User: The target is a DUF2787 domain-containing protein from Vibrionaceae.

Target: MDKPTTKNSLNFKSNQFPISEKLYLSIENAVNQTTPKELPNALTINFRDTTYSAENGGFHPVEIMICRDSDNLWEISYITDFAYSGGPYPELGIELDFNFKHNTFQQMSLATTLLNTRDVIEFYQIWENNFLSYIAIGAFDQVKVSM

Starting nanobody: EVQLVESGGGVVQPGGSLRLSCAASGFTSSNDVMYWYRQAAGIERELIASILKRDRTNYVDSVKGRFTISRDNSENTMYLQMNSLRAEDTGLYYCAKLPGSLIGSIGGNFEDLAVWGQGTLVTVSS

The predicted pose of the binder on its target:
Amino acid sequence: MDKPTTKNSLNFKSNQFPISEKLYLSIENAVNQTTPKELPNALTINFRDTTYSAENGGFHPVEIMICRDSDNLWEISYITDFAYSGGPYPELGIELDFNFKHNTFQQMSLATTLLNTRDVIEFYQIWENNFLSYIAIGAFDQVKVSM
Amino acid sequence: EVQLVESGGGVVQPGGSLRLSCAASGFTSSNDVMYWYRQAAGIERELIASILKRDRTNYVDSVKGRFTISRDNSENTMYLQMNSLRAEDTGLYYCAKLPGSLIGSIGGNFEDLAVWGQGTLVTVSS
């Protein structure tokens, strides 16, 4: 098995929202598979099932943005899940948005609500478990890190 | 309703081989994700191998190079060829299926969306 030429250890700020250690580890693994010369202060990680389409279904793309502060501590800015809309001309759009920077949650076209509420936290934990399970079964055949 | 039935478990010496089968009843699709878990006594179930669209496969490190997952969509059957078996491979082996129509569902836990078989016992001992 080929190893990355550079390994990055990402120190994350503690967060009152219950983001699991497994999720932080998944982010770190993704960054280590792409090795920029210097890590910028903000990165996006995009998890993709390249066979996902409106016709055939598949695993929905996920984008995670992380940023670091002047103390070299990272935090997740947002986690966004995308899906094709219905209808005769389906388009890929935001399905779920967990915005940790602004403390907001949005589902499809529904009104934006507060993130740090009991119902959103319980829903997030289900969503996170599913996302981590999808990673484990190899659902995402393309993981891109970009600035 | 889809049901999964595992077979092919048994007792084998270390270094030996077994081939497990997972027969699916009802309608199946090449878009379905199928996978094998195993469970040793006192340990949580662990994923060991999966097969996805276009027969793309994924394995955990502990079985890579020794186990091969495959499927025959014409027979609605998934297989796990297990070679170079070790004592630590002893356990109850389950097949599972995530129907393609349920991929991306946001309203329920992954474990509840999947269909599970009953398991087949593999014992590796001298």

Reply: Every structure and outcome here is computed; none is measured.

User: N58R+I103T in the binder: good idea or bad idea for binding?

Reply: Bad idea; predicted binding drops sharply. Binder Asn58 hydrogen-bonds to target Ala136's backbone, and binder Ile103 rests against target Gly58 and Phe59. The new design has no reliable placement, so neither replacement can be singled out.

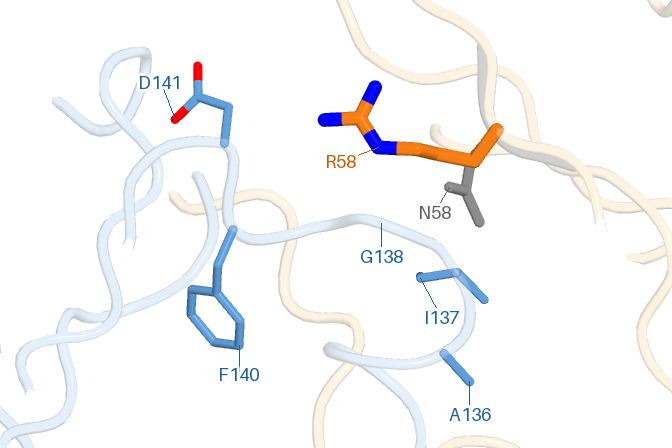
N58R overlaid on the earlier pose near target Ala136 and Ile137, with the old side chain gray, the new orange and target residues blue. Throughout, dashed lines are the polar contacts of just the one model drawn; only those that persist from model to model count as bonds in the text.

User: Would S105R+I106P+F110P be worth keeping?

Reply: No, predicted binding declines steeply, and docking becomes uncertain. Binder Ile106 touches target Leu96 and Phe123, while binder Phe110's backbone bonds to target Asn130. Prolines may distort this CDR3 loop.

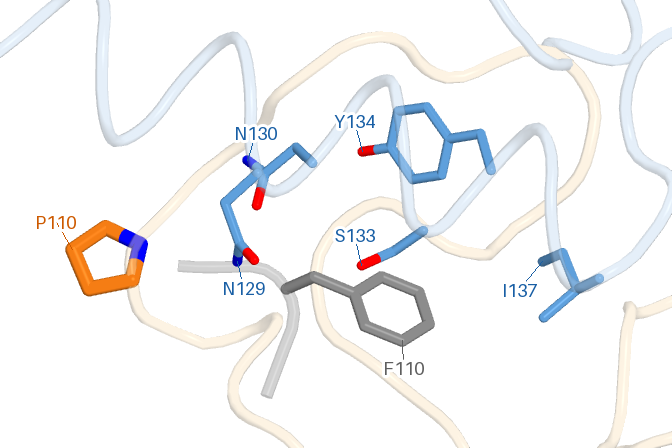
F110P overlaid on the earlier pose near target Asn130 and Tyr134.

User: Would K53R+N58H+G104N hold the target more firmly?

Reply: Yes, more firmly in the prediction, making this the template for further replacements. Binder Lys53 bonds to the backbone of target Thr51 and Gly57; arginine adds a salt bridge to target Asp49. Where glycine hardly made contact, binder Asn104 hydrogen-bonds to target Gly58, His60 and Tyr134. These gains plausibly outweigh the bond lost at binder position 58.

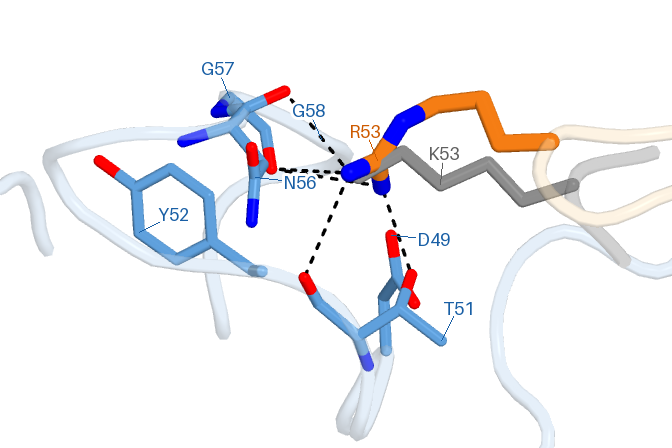
K53R beside target Asp49, Thr51 and Gly57.

User: Is I106P+F110V a good idea?

Reply: No, modelled binding falls far below the template's. Binder Ile106 touches target Phe123, and binder Phe110 lies along the target helix from Asn130 to Ile137. No dependable complex emerges to explain the loss.

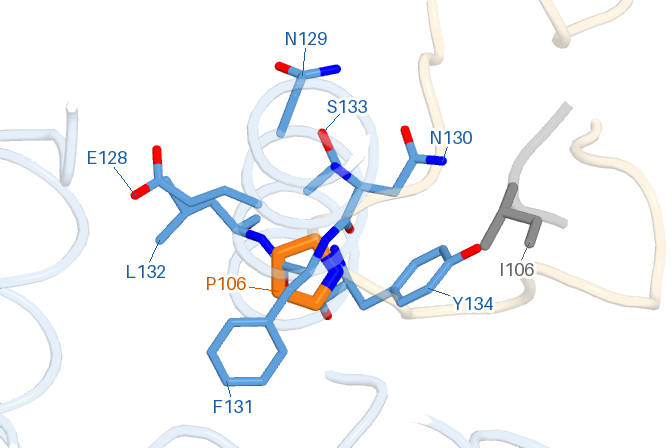
I106P overlaid on the earlier pose, with target Asn130 and Tyr134.

User: Is N104P+S105G+I106V worth adopting?

Reply: No, predicted binding declines greatly. Binder Pro104 meets target Trp127 and Tyr134 but lacks asparagine's hydrogen bonds. The binder also loses position 105's bond to target Asn130 and position 106's contact with target Phe123.

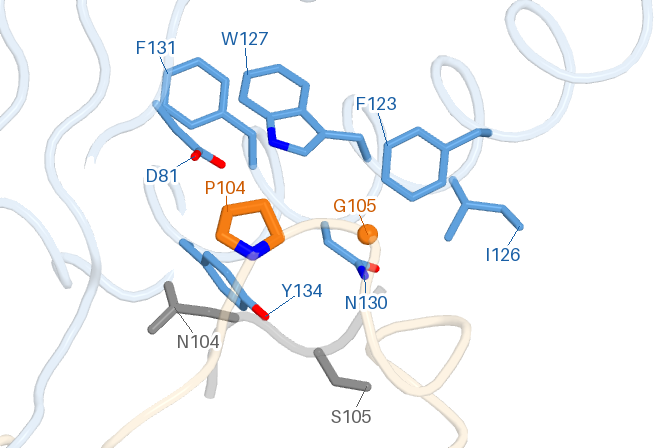
N104P+S105G near target Trp127, Asn130 and Tyr134.

User: Would R53P+N104G+I106P give a firmer hold?

Reply: No, a far weaker one is expected, with no trustworthy placement. The binder gives up the side chains reaching target Asp49 and His60, and the prolines may also reshape its loops.

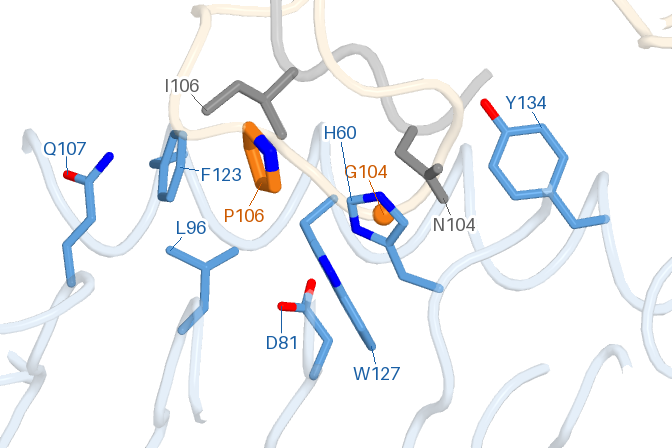
N104G+I106P near target His60, Phe123 and Tyr134.

User: R54G+S105R+G108I: good or bad?

Reply: Good; predicted affinity rises, and this becomes the template. Binder Ile108 keeps glycine's backbone bond to target Asn130, and binder Asn109 regains contact with target Ile126. However, binder Gly54 loses target Thr51, binder Arg105 loses serine's backbone bond, and binder Arg53 loses its salt bridge. The contacts leave the gain unexplained.

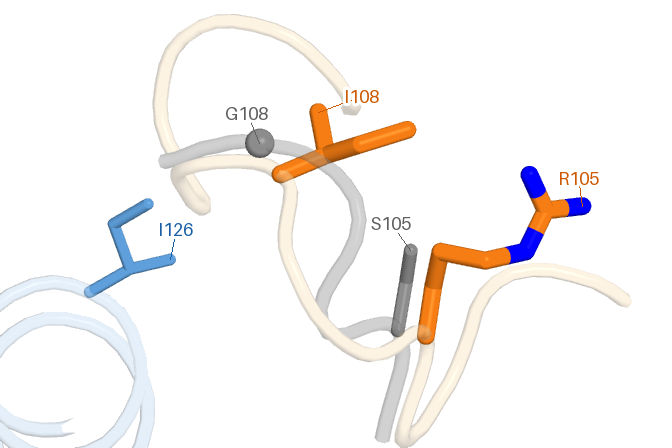
G108I+S105R with target Ile126.

User: Would S50A+L52I+G107D merit keeping?

Reply: No, computed binding declines sharply, and the binder sits differently. Its Ala50 lacks serine's hydrogen bond to target Ile137's backbone, its Ile52 loses leucine's contact with target Ala139, and its Asp107 finds no stable partner.

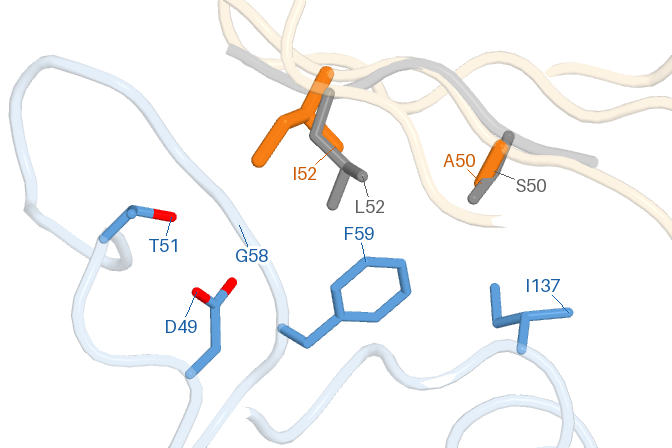
L52I+S50A near target Phe59 and Ile137, with the old binder overlaid on the new pose.

User: On the current template, would I106P+F110V grip more firmly?

Reply: No, about as firmly as before by prediction, so the template stays. Binder Pro106 still touches target Phe123. Binder Val110 loses target Ser133 and Ile137 but keeps the backbone bond to target Asn130. This pair was very costly earlier, so its effect apparently depends on the surrounding sequence.

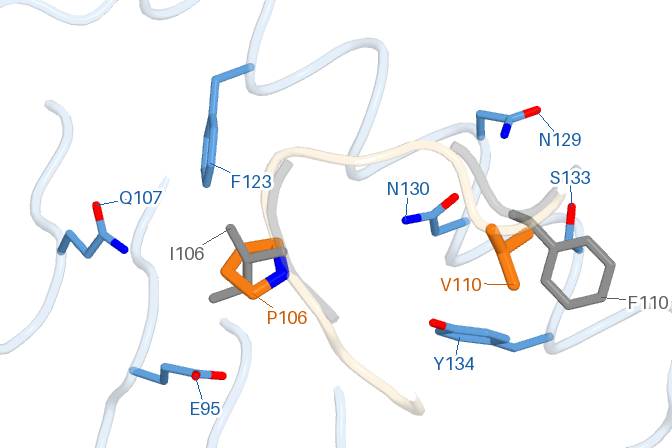
F110V+I106P near target Phe123, Asn130 and Tyr134.

User: Is R53G+I103R+N104G a good or bad idea?

Reply: Neither, really. Predicted binding holds steady, and the template is unchanged. Binder positions 53 and 104 lose their hydrogen bonds. Binder Arg103 may compensate, keeping isoleucine's contact with target Phe59 while bonding to target Asn56's backbone.

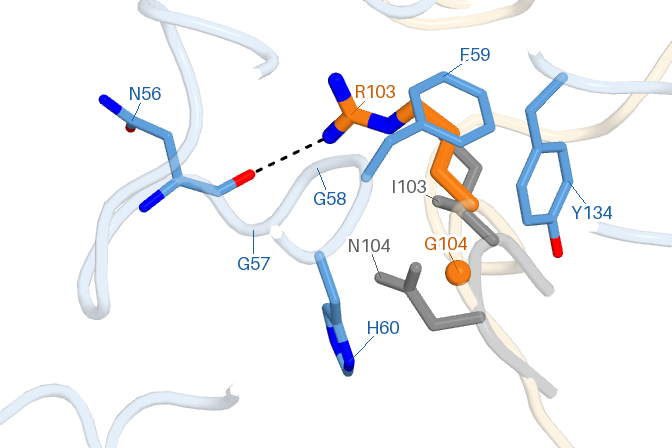
N104G+I103R near target Asn56, Phe59 and His60.

User: If S50L+G107Y were adopted, would it pay off?

Reply: No, modelled binding drops heavily, with no convincing pose. Binder Ser50 sits against target Ile137, and binder Gly107 grazes target Phe123 and Ile126. Larger residues may crowd these spots, and leucine lacks serine's hydrogen-bonding hydroxyl.

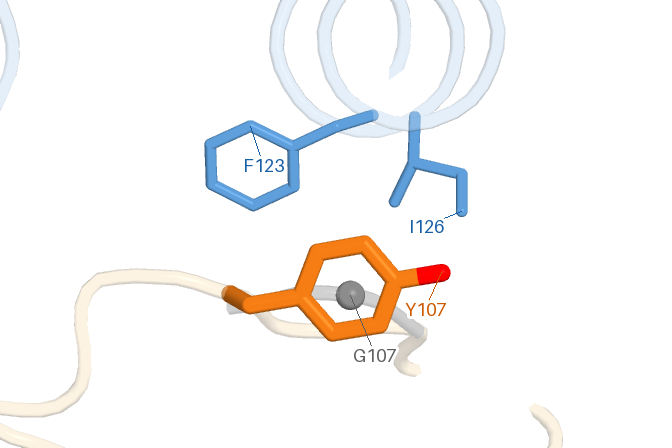
G107Y near target Phe123 and Ile126.

User: With F110V+A114L, would the binder hold on more firmly?

Reply: Yes, a firmer hold is predicted, and this becomes the template. Binder Val110 covers less of the helix than phenylalanine but preserves the backbone bond to target Asn130. Binder Arg56 gains a salt bridge to target Asp49, and binder Glu111 bonds to target Ser133. Binder Leu114, like alanine, makes no lasting target contact, so any contribution is probably indirect.

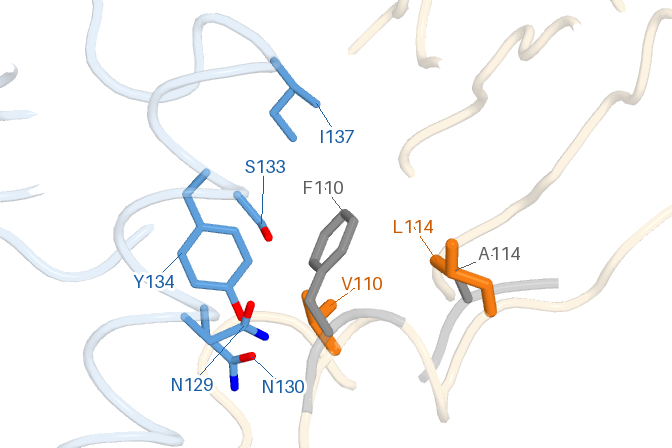
F110V+A114L with target Asn130, Ser133 and Ile137.

User: L52S+E111Q: good move or bad?

Reply: Bad; expected affinity plunges, and no reliable complex forms. Binder Leu52 nestles against target Phe59 and Ala139, while binder Glu111 bonds to target Asn129 and Ser133. Serine offers less nonpolar surface, and neutral glutamine may accept those bonds less well.

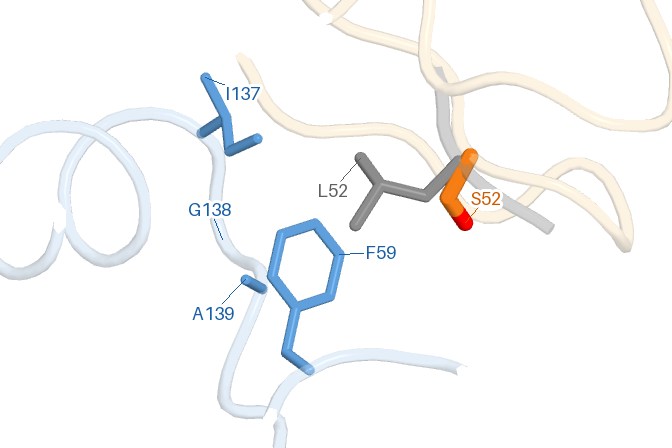
L52S overlaid on the earlier pose near target Phe59 and Ala139.

User: Would R53T+R56Q be worth carrying forward?

Reply: No, predicted binding declines. Binder Thr53 loses arginine's bonds to target Thr51, Asn56 and Gly57, and binder Gln56 loses the salt bridges to target Asp49 and Asp141. Shorter, neutral side chains seem less suited to this acidic patch.

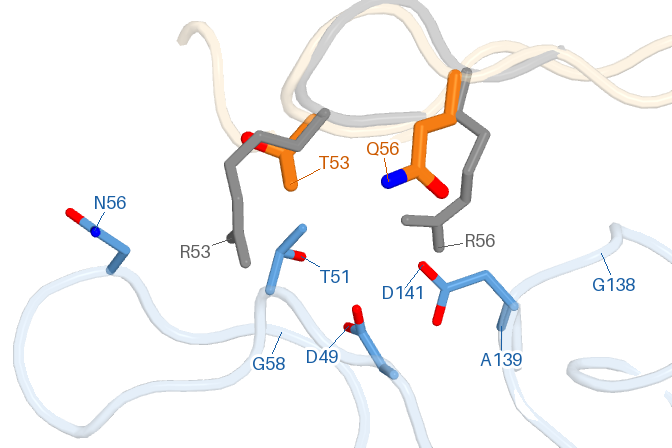
R53T+R56Q near target Asp49, Thr51 and Asp141.

User: Would N109V+V110N tighten the hold?

Reply: No, the modelled hold is much weaker and the placement uncertain. Binder Asn109 touches target Ile126 and hydrogen-bonds to target Asn129, which valine's side chain cannot do. Binder Val110 lies against target Asn130, where asparagine may fit less well.

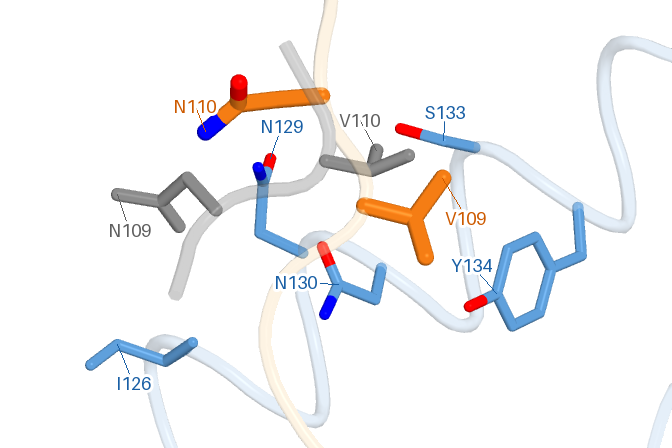
V110N+N109V near target Ile126, Asn129 and Asn130.

User: Which design comes out best, and what does this target want?

Reply: The design carrying K53R+R54G+N58H+G104N+S105R+G108I+F110V+A114L, which is predicted to bind far better than the start, with a confidently modelled interface.

Its sequence: EVQLVESGGGVVQPGGSLRLSCAASGFTSSNDVMYWYRQAAGIERELIASILRGDRTHYVDSVKGRFTISRDNSENTMYLQMNSLRAEDTGLYYCAKLPGSLINRIGINVEDLLVWGQGTLVTVSS

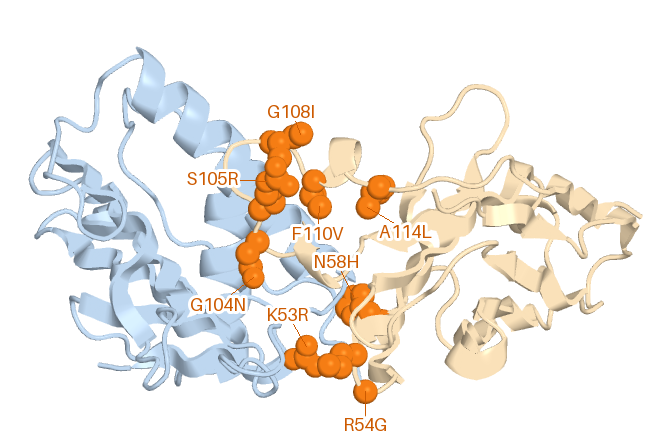
The final complex, with the target pale blue, the binder pale orange and side chains differing from the start as orange spheres.

The predictions favor binder arginines at 53 and 56, facing the target's polar loop and aspartates, and Asn104 bonding around target His60. Arginine at binder position 103 may substitute for the bonds from 53 and 104. Nonpolar binder residues, Val33, Leu52 and Ile103, suit target Phe59, while small, polar binder Ser50 suits target Ile137.

Along the target helix, they favor a nonpolar binder residue at 106, backbone bonds from 108 and 110, and hydrogen-bonding side chains at 109 and 111. Position 110 need not be aromatic.

They disfavor designs that remove binder Ser50's hydroxyl while enlarging Gly107, make both Arg53 and Arg56 neutral or, in most cases, put proline in CDR3. Because the replacements come in groups, each single-position preference remains an inference.